# Fitting a helical minibinder to a DUF968 protein

The site on this DUF968 domain-containing protein from Pseudomonadota poses a problem of fit. Aromatic and aliphatic side chains, spread over helices and loops, sit beside polar and charged groups, and an 89-residue minibinder has to accommodate both kinds of surface.

Target sequence: MTRPWDYVVNVKQYKNKVASLGCLICRRPPELHHPRFVAGASQRASDWMVIPLCPEHHRTGGHGVALHAGQTTFERIYGTEADLLAQTISEVMQL

Starting binder: QSEKERVIKILEKILKKIEKAEEASEPEEGESSDSQEEIFEKLAGLLIRILFGEDEEAEKELEKLLKKINKRMYRRFKRFVRKIKKLLQ

A model of the two together, with the target as the first chain:
Amino acid sequence: MTRPWDYVVNVKQYKNKVASLGCLICRRPPELHHPRFVAGASQRASDWMVIPLCPEHHRTGGHGVALHAGQTTFERIYGTEADLLAQTISEVMQL
Amino acid sequence: QSEKERVIKILEKILKKIEKAEEASEPEEGESSDSQEEIFEKLAGLLIRILFGEDEEAEKELEKLLKKINKRMYRRFKRFVRKIKKLLQ
């Protein structure tokens, strides 16, 4: 199976492309968020699972803005972590 | 554009594997939700490796994990893959 473009051969190259997308919400420079479908960490199980969110939408914003300030409200407004991960994957494929 | 079509075909192939595994699966109820969520995380990571990493081991591992999930998780993983496919179109 041949990759379609720019041969993303390792997770570092993939994460660089994810970061190049900008925050999925505001397009400012992002941090890479690892979704937590299980509390305590799918930790290093797959470093490929990252979502680009700026510090405000990831951690420092208030309720309804930052994921960490209120995940239920955040997901109702912006989409679930699974939806955002799907969006990330699709956007990387379109670079 | 042809790159999108090629990726869409890969996603369709994966969806057929999920459906085939679901048809072959035995009914399971009351399974621990933590165990199934861990498997979903692994499936999602494997999918990314398949799509971007050109990883034949990831394809084999995906097929193995598809034999371990319940009906709810088949539906959830199908929804995830279909979402990616829809966003590419």
């Amino acid at each position: 199976m041949t990759r379609p473009w720019d041969y993303v051969v390792n997770v570092k190259q993939y994460k660089n492309k994810v970061a190049s997308l900008g925050c999925l919400i505001c397009r400012r420079p992002p941090e890479l968020h690892h979704p937590r479908f299980v509390a305590g960490a799918s930790q290093r199980a797959s470093d490929w699972m990252v979502i680009p969110l700026c510090p405000e939408h990831h951690r420092t914003g208030g309720h309804g803005v930052a994921l960490h300030a209120g995940q239920t409200t955040f997901e109702r407004i912006y989409g679930t972590e699974a939806d955002l991960l799907a969006q990330t994957i699709s956007e990387v494929m379109q670079l | 554009q042809s790159e999108k079509e090629r990726v869409i075909k890969i996603l369709e192939k994966i969806l057929k594997k999920i459906e085939k595994a679901e048809e072959a699966s035995e009914p399971e109820e009351g399974e621990s939700s933590d165990s199934q969520e861990e498997i979903f995380e692994k499936l999602a990571g494997l999918l990314i490796r398949i799509l971007f990493g050109e990883d034949e081991e990831a394809e084999k591992e995906l097929e193995k994990l598809l034999k371990k999930i319940n009906k709810r998780m088949y539906r959830r993983f199908k929804r995830f893959v279909r979402k990616i496919k829809k966003l590419l179109q």

All structures, and all judgments of whether binding rises, falls or holds, are computed rather than measured.

## Trial 1

Mutating binder isoleucine 48 to tryptophan and phenylalanine 52 to isoleucine pushes predicted binding sharply downward. Both sit in helix 2. Trp48 keeps the isoleucine's contacts with target Tyr14, Trp48, Met49 and Ile89 and adds a hydrogen bond to Tyr14, while Ile52 loses target Ile89 and Met93. The binder docks differently, perhaps to make room for the indole.

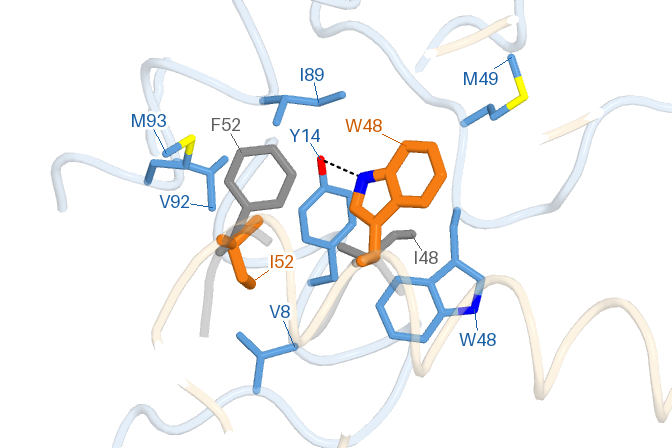
Binder Trp48 and Ile52 near target Tyr14, Trp48 and Met93, with the old binder laid onto the new pose (old side chains gray, new orange, target residues blue). These views use one predicted model apiece and draw its polar contacts as dashes; the text goes by what most predictions agree on, which may be fewer bonds.

## Trial 2

The variant with isoleucine 48 to aspartate and leucine 88 to aspartate is predicted to bind far less tightly than the starting design. No reliable pose emerges. Binder Ile48 lay among hydrophobic side chains and Leu88, in helix 4, against target Ser90, Met93 and Gln94, so the cost of burying charge is a plausible cause.

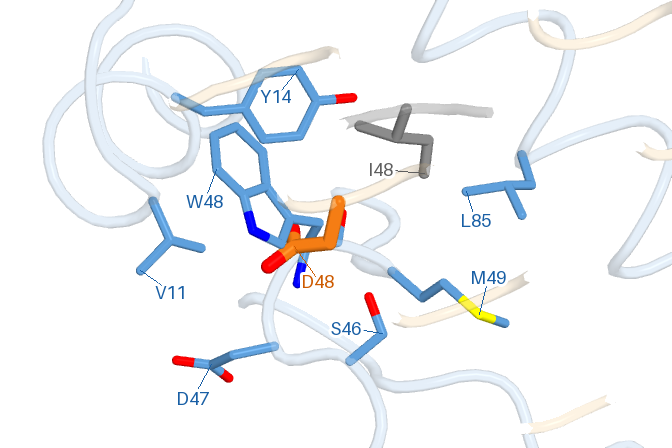
Isoleucine 48 to aspartate, laid onto the earlier pose near target Tyr14, Trp48 and Met49.

## Trial 3

With glutamate 3 to leucine and isoleucine 48 to phenylalanine, the binder should bind much less avidly. Leu3, in helix 1, finds target Trp5, and Phe48 adds target Leu85, but binder Arg49 loses target Trp48 and binder Phe80 loses target Ile89. A ring at position 48 may again disturb the surrounding fit.

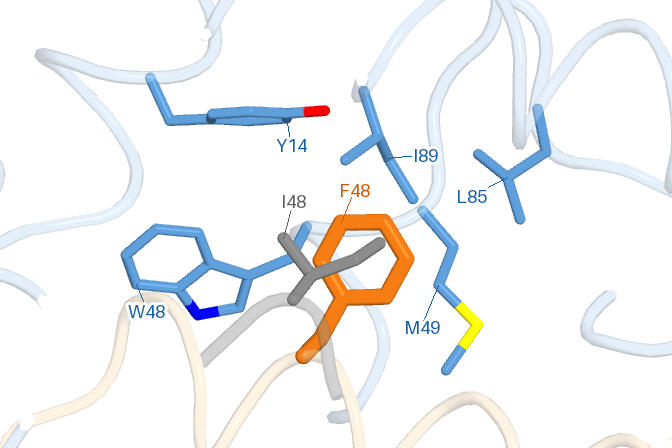
Isoleucine 48 to phenylalanine among target Tyr14, Trp48, Met49, Leu85 and Ile89.

## Trial 4

Mutating glycine 45 to threonine and phenylalanine 52 to alanine raises predicted binding, and both are carried forward. Where glycine only grazed the target, Thr45 rests against its Ser46 and Trp48. Ala52 keeps only target Val8 from the ring's broad hydrophobic patch, and binder Arg79 loses its salt bridge to target Asp83. The pose shifts, so filling one gap while removing bulk nearby may seat helix 2 better.

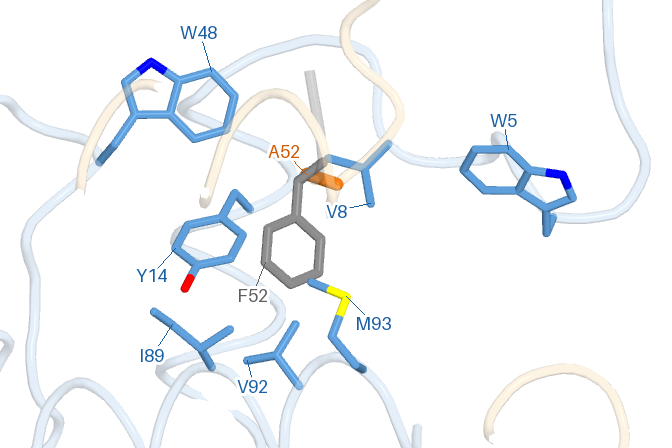
Phenylalanine 52 to alanine near target Val8, Tyr14 and Met93.

## Trial 5

The variant with glutamate 37 to alanine and leucine 88 to valine is predicted to bind more tightly, and becomes the best design so far. Ala37, in helix 2, keeps target Val38 but leaves Phe37; Val88 keeps target Ser90 but leaves Gln94. As the pose shifts, binder Phe40 and Glu41 gain packing against target Val38, and binder Asp34 reaches target Ala41. Shorter side chains may allow this settling, though neither mutation is tested alone.

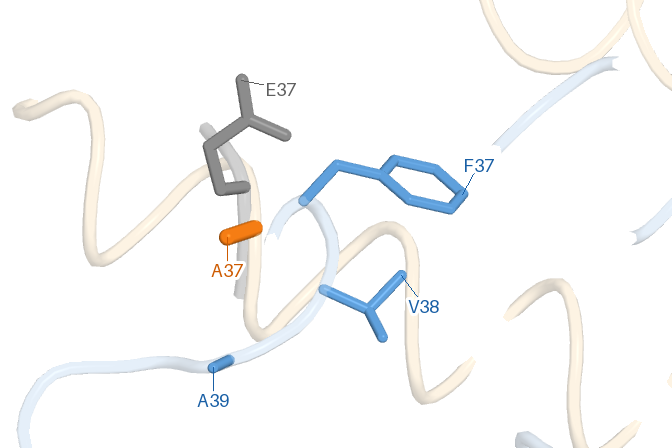
Glutamate 37 to alanine beside target Phe37, Val38 and Ala39.

## Trial 6

With glutamate 3 to glutamine and phenylalanine 80 to isoleucine, the binder should bind less avidly than the best design so far. Gln3 gains target Trp5. In helix 4, Ile80 trades the ring's contacts with target Leu85, Ala86 and Ile89 for Phe37 and Ala82, and binder Lys83 loses its salt bridge to target Asp83. Uncovering that hydrophobic patch is the likelier cost.

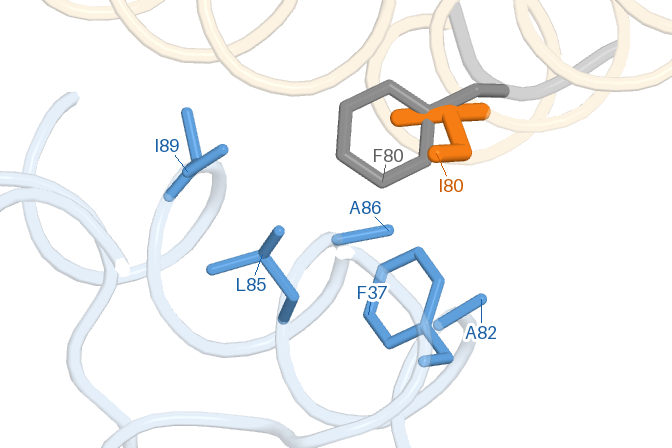
Phenylalanine 80 to isoleucine near target Phe37, Ala82, Leu85, Ala86 and Ile89.

## Trial 7

Mutating glutamate 3 to glutamine and arginine 49 to tyrosine leaves predicted binding about level. Gln3 only brushes the target, and Tyr49 lies against target Trp48 as arginine did, adding a hydrogen bond. Binder Lys83 loses its salt bridge here too, which points toward Phe80 as the cause of the previous decline.

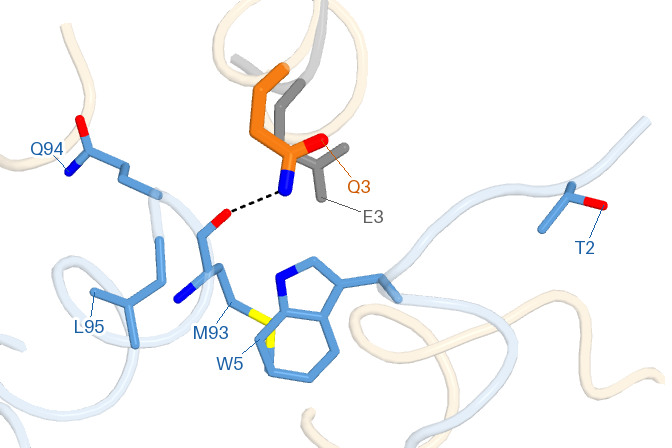
Glutamate 3 to glutamine near target Trp5, Met93 and Gln94.

## Trial 8

The variant with isoleucine 48 to valine and glutamate 54 to aspartate is predicted to bind about as tightly as the best design so far. Val48 preserves the contacts with target Tyr14, Trp48 and Ile89, suggesting that a compact, branched hydrophobe suffices. Loop residue 54 gives up only a glancing contact with target Tyr7.

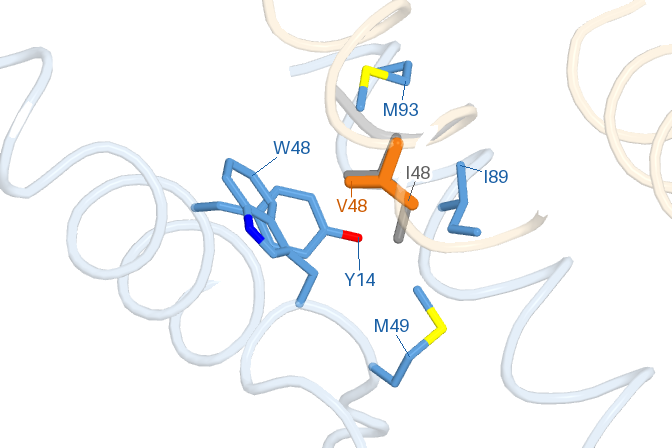
Isoleucine 48 to valine among target Tyr14, Trp48 and Ile89.

## Trial 9

With glutamate 38 to tyrosine and glutamate 54 to aspartate, the binder should bind about as avidly. Tyr38, in helix 2, swaps a faint contact with target Val38 for packing against Gln43, while Asp54 skims target Tyr7. Both positions appear peripheral.

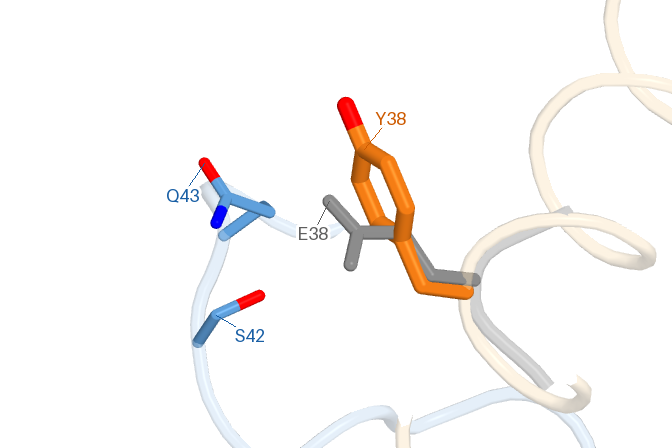
Glutamate 38 to tyrosine beside target Ser42 and Gln43.

## Trial 10

Mutating aspartate 34 to asparagine and isoleucine 84 to valine barely moves predicted binding. Asn34 loosens contact with target Ala41, and the shorter Val84 holds target Ala86 and Ser90 but loses Ile89. A new hydrogen bond from binder Thr45 to target Ser46 may compensate.

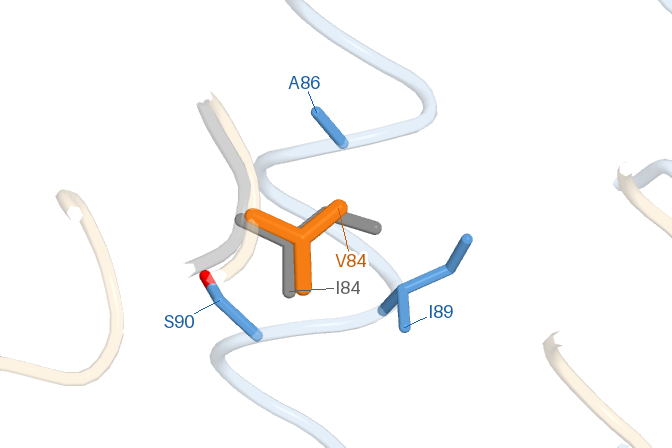
Isoleucine 84 to valine near target Ala86, Ile89 and Ser90.

## Trial 11

The variant with lysine 83 to histidine and valine 88 to threonine is predicted to bind about as tightly. His83 stays against target Asp83 and Ala86 without the salt bridge, while Thr88, similar in shape to valine, hydrogen-bonds to target Ser90 and touches Gln94. Either the bridge is worth little or the new contacts offset its loss.

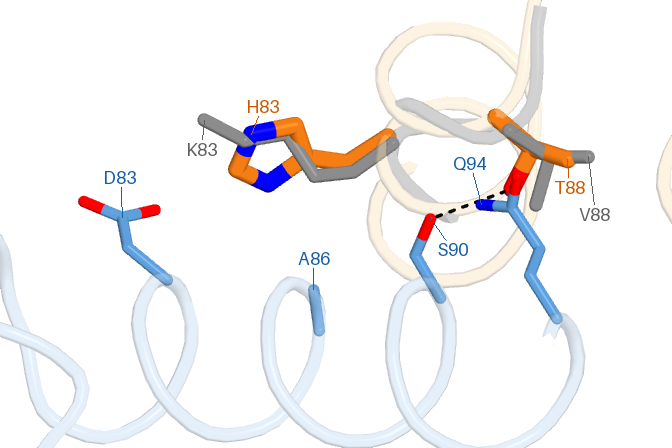
Binder His83 and Thr88 with target Asp83, Ala86, Ser90 and Gln94.

## Trial 12

With glutamate 3 to lysine and threonine 45 to valine, the binder should bind with similar avidity. Lys3 reaches the backbone of target Leu95 with a hydrogen bond. Val45 keeps target Trp48 and adds Met49, suggesting that shape matters more here than threonine's hydroxyl.

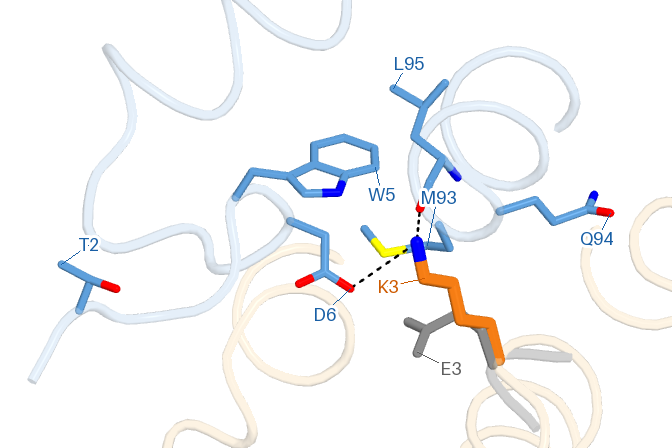
Glutamate 3 to lysine near target Trp5, Gln94 and Leu95.

## Trial 13

Mutating alanine 52 to aspartate and valine 88 to alanine drives predicted binding steeply down. The pose shifts as Asp52 leaves target Val8 for Tyr14 and Trp48 and forms a salt bridge with Lys17. That bridge may not repay stripping water from a carboxylate beside aromatic rings. Ala88 also trades packing against target Ser90 for a backbone hydrogen bond, so the cost may be shared.

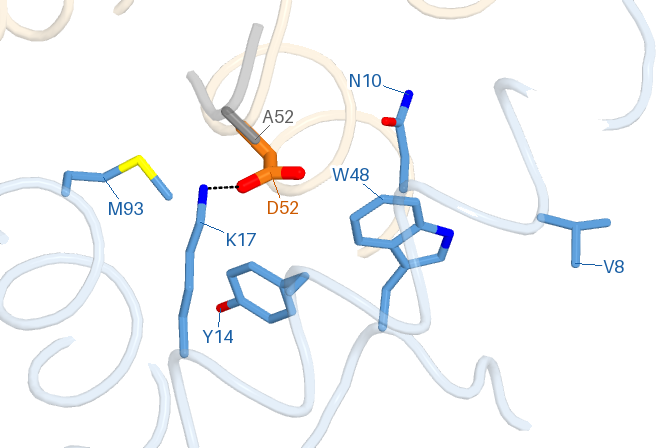
Alanine 52 to aspartate near target Val8, Tyr14, Lys17 and Trp48.

## Trial 14

The variant with phenylalanine 80 to leucine and leucine 87 to isoleucine is predicted to bind far less tightly. Ile87 retains leucine's contacts with target Ala86, Gln87 and Ser90, whereas Leu80 loses target Leu85 and Ile89. Contacts also disappear along binder helices 1 and 2, hinting that the Phe80 ring steadies the wider interface.

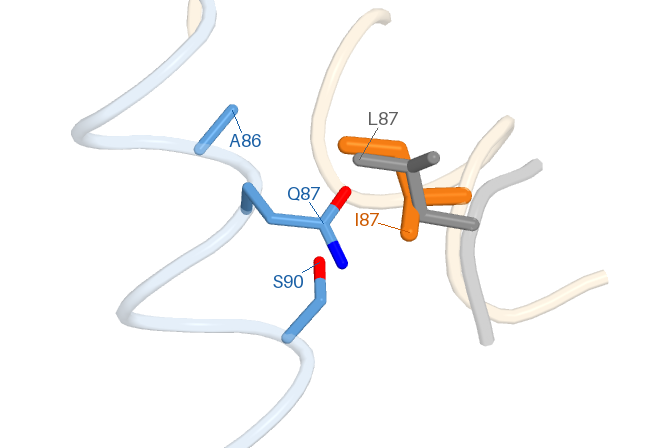
Leucine 87 to isoleucine against target Ala86, Gln87 and Ser90.

## Trial 15

With phenylalanine 40 to methionine and valine 88 to histidine, the binder should bind less avidly. Met40, in helix 2, loses the ring's hold on target Phe37 and Val38. His88 gains hydrogen bonding to target Ser90 and reaches Met93 and Gln94. The missing ring is the likelier cause, though histidine's bulk could contribute.

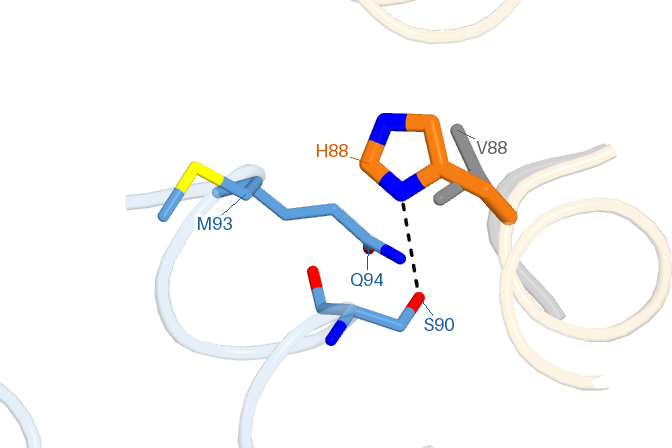
Valine 88 to histidine near target Ser90, Met93 and Gln94.

## Trial 16

Mutating glutamate 54 to methionine and leucine 87 to asparagine leaves predicted binding essentially unchanged. Met54 sits more firmly against target Tyr7, while Asn87 only skims the surface around target Ala86 and Ser90 that leucine covered. Unless these effects cancel, position 87 is tolerant, which further implicates Phe80 in trial 14.

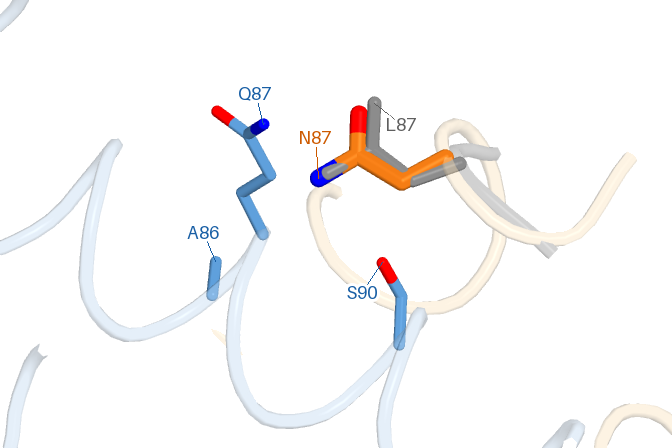
Leucine 87 to asparagine near target Ala86, Gln87 and Ser90.

## What this target wants

The best design overall comes from trial 5. It carries Ala37, Thr45, Ala52 and Val88, and is predicted to bind far more tightly than the start, with a confidently modelled interface.

Final binder: QSEKERVIKILEKILKKIEKAEEASEPEEGESSDSQAEIFEKLATLLIRILAGEDEEAEKELEKLLKKINKRMYRRFKRFVRKIKKLVQ

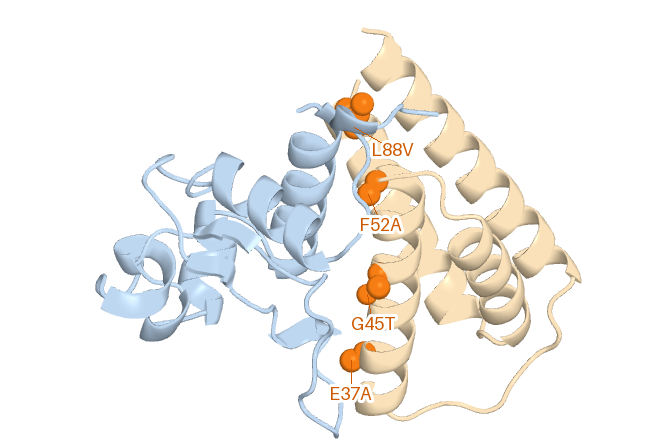
The final complex, with the target pale blue, the binder pale orange and side chains that differ from the start as orange spheres.

Binder helices 2 and 4 carry the interface, and since mutations came in pairs, each position's preference is an inference. In helix 2, the predictions favor isoleucine or valine at 48 against target Tyr14, Trp48 and Ile89, threonine or valine at 45 beside target Trp48, and phenylalanine at 40 against target Phe37 and Val38, with alanine at 37 and 52. In helix 4, they favor phenylalanine at 80 over target Leu85, Ala86 and Ile89, isoleucine or valine at 84, and valine or threonine at 88 beside target Ser90.

They disfavor rings at binder position 48, aspartate at 48 or 52, and non-aromatic replacements for Phe40 or Phe80. Extra hydrogen bonds or salt bridges do not by themselves improve predicted binding, which seems to depend more on hydrophobic side chains of the right size.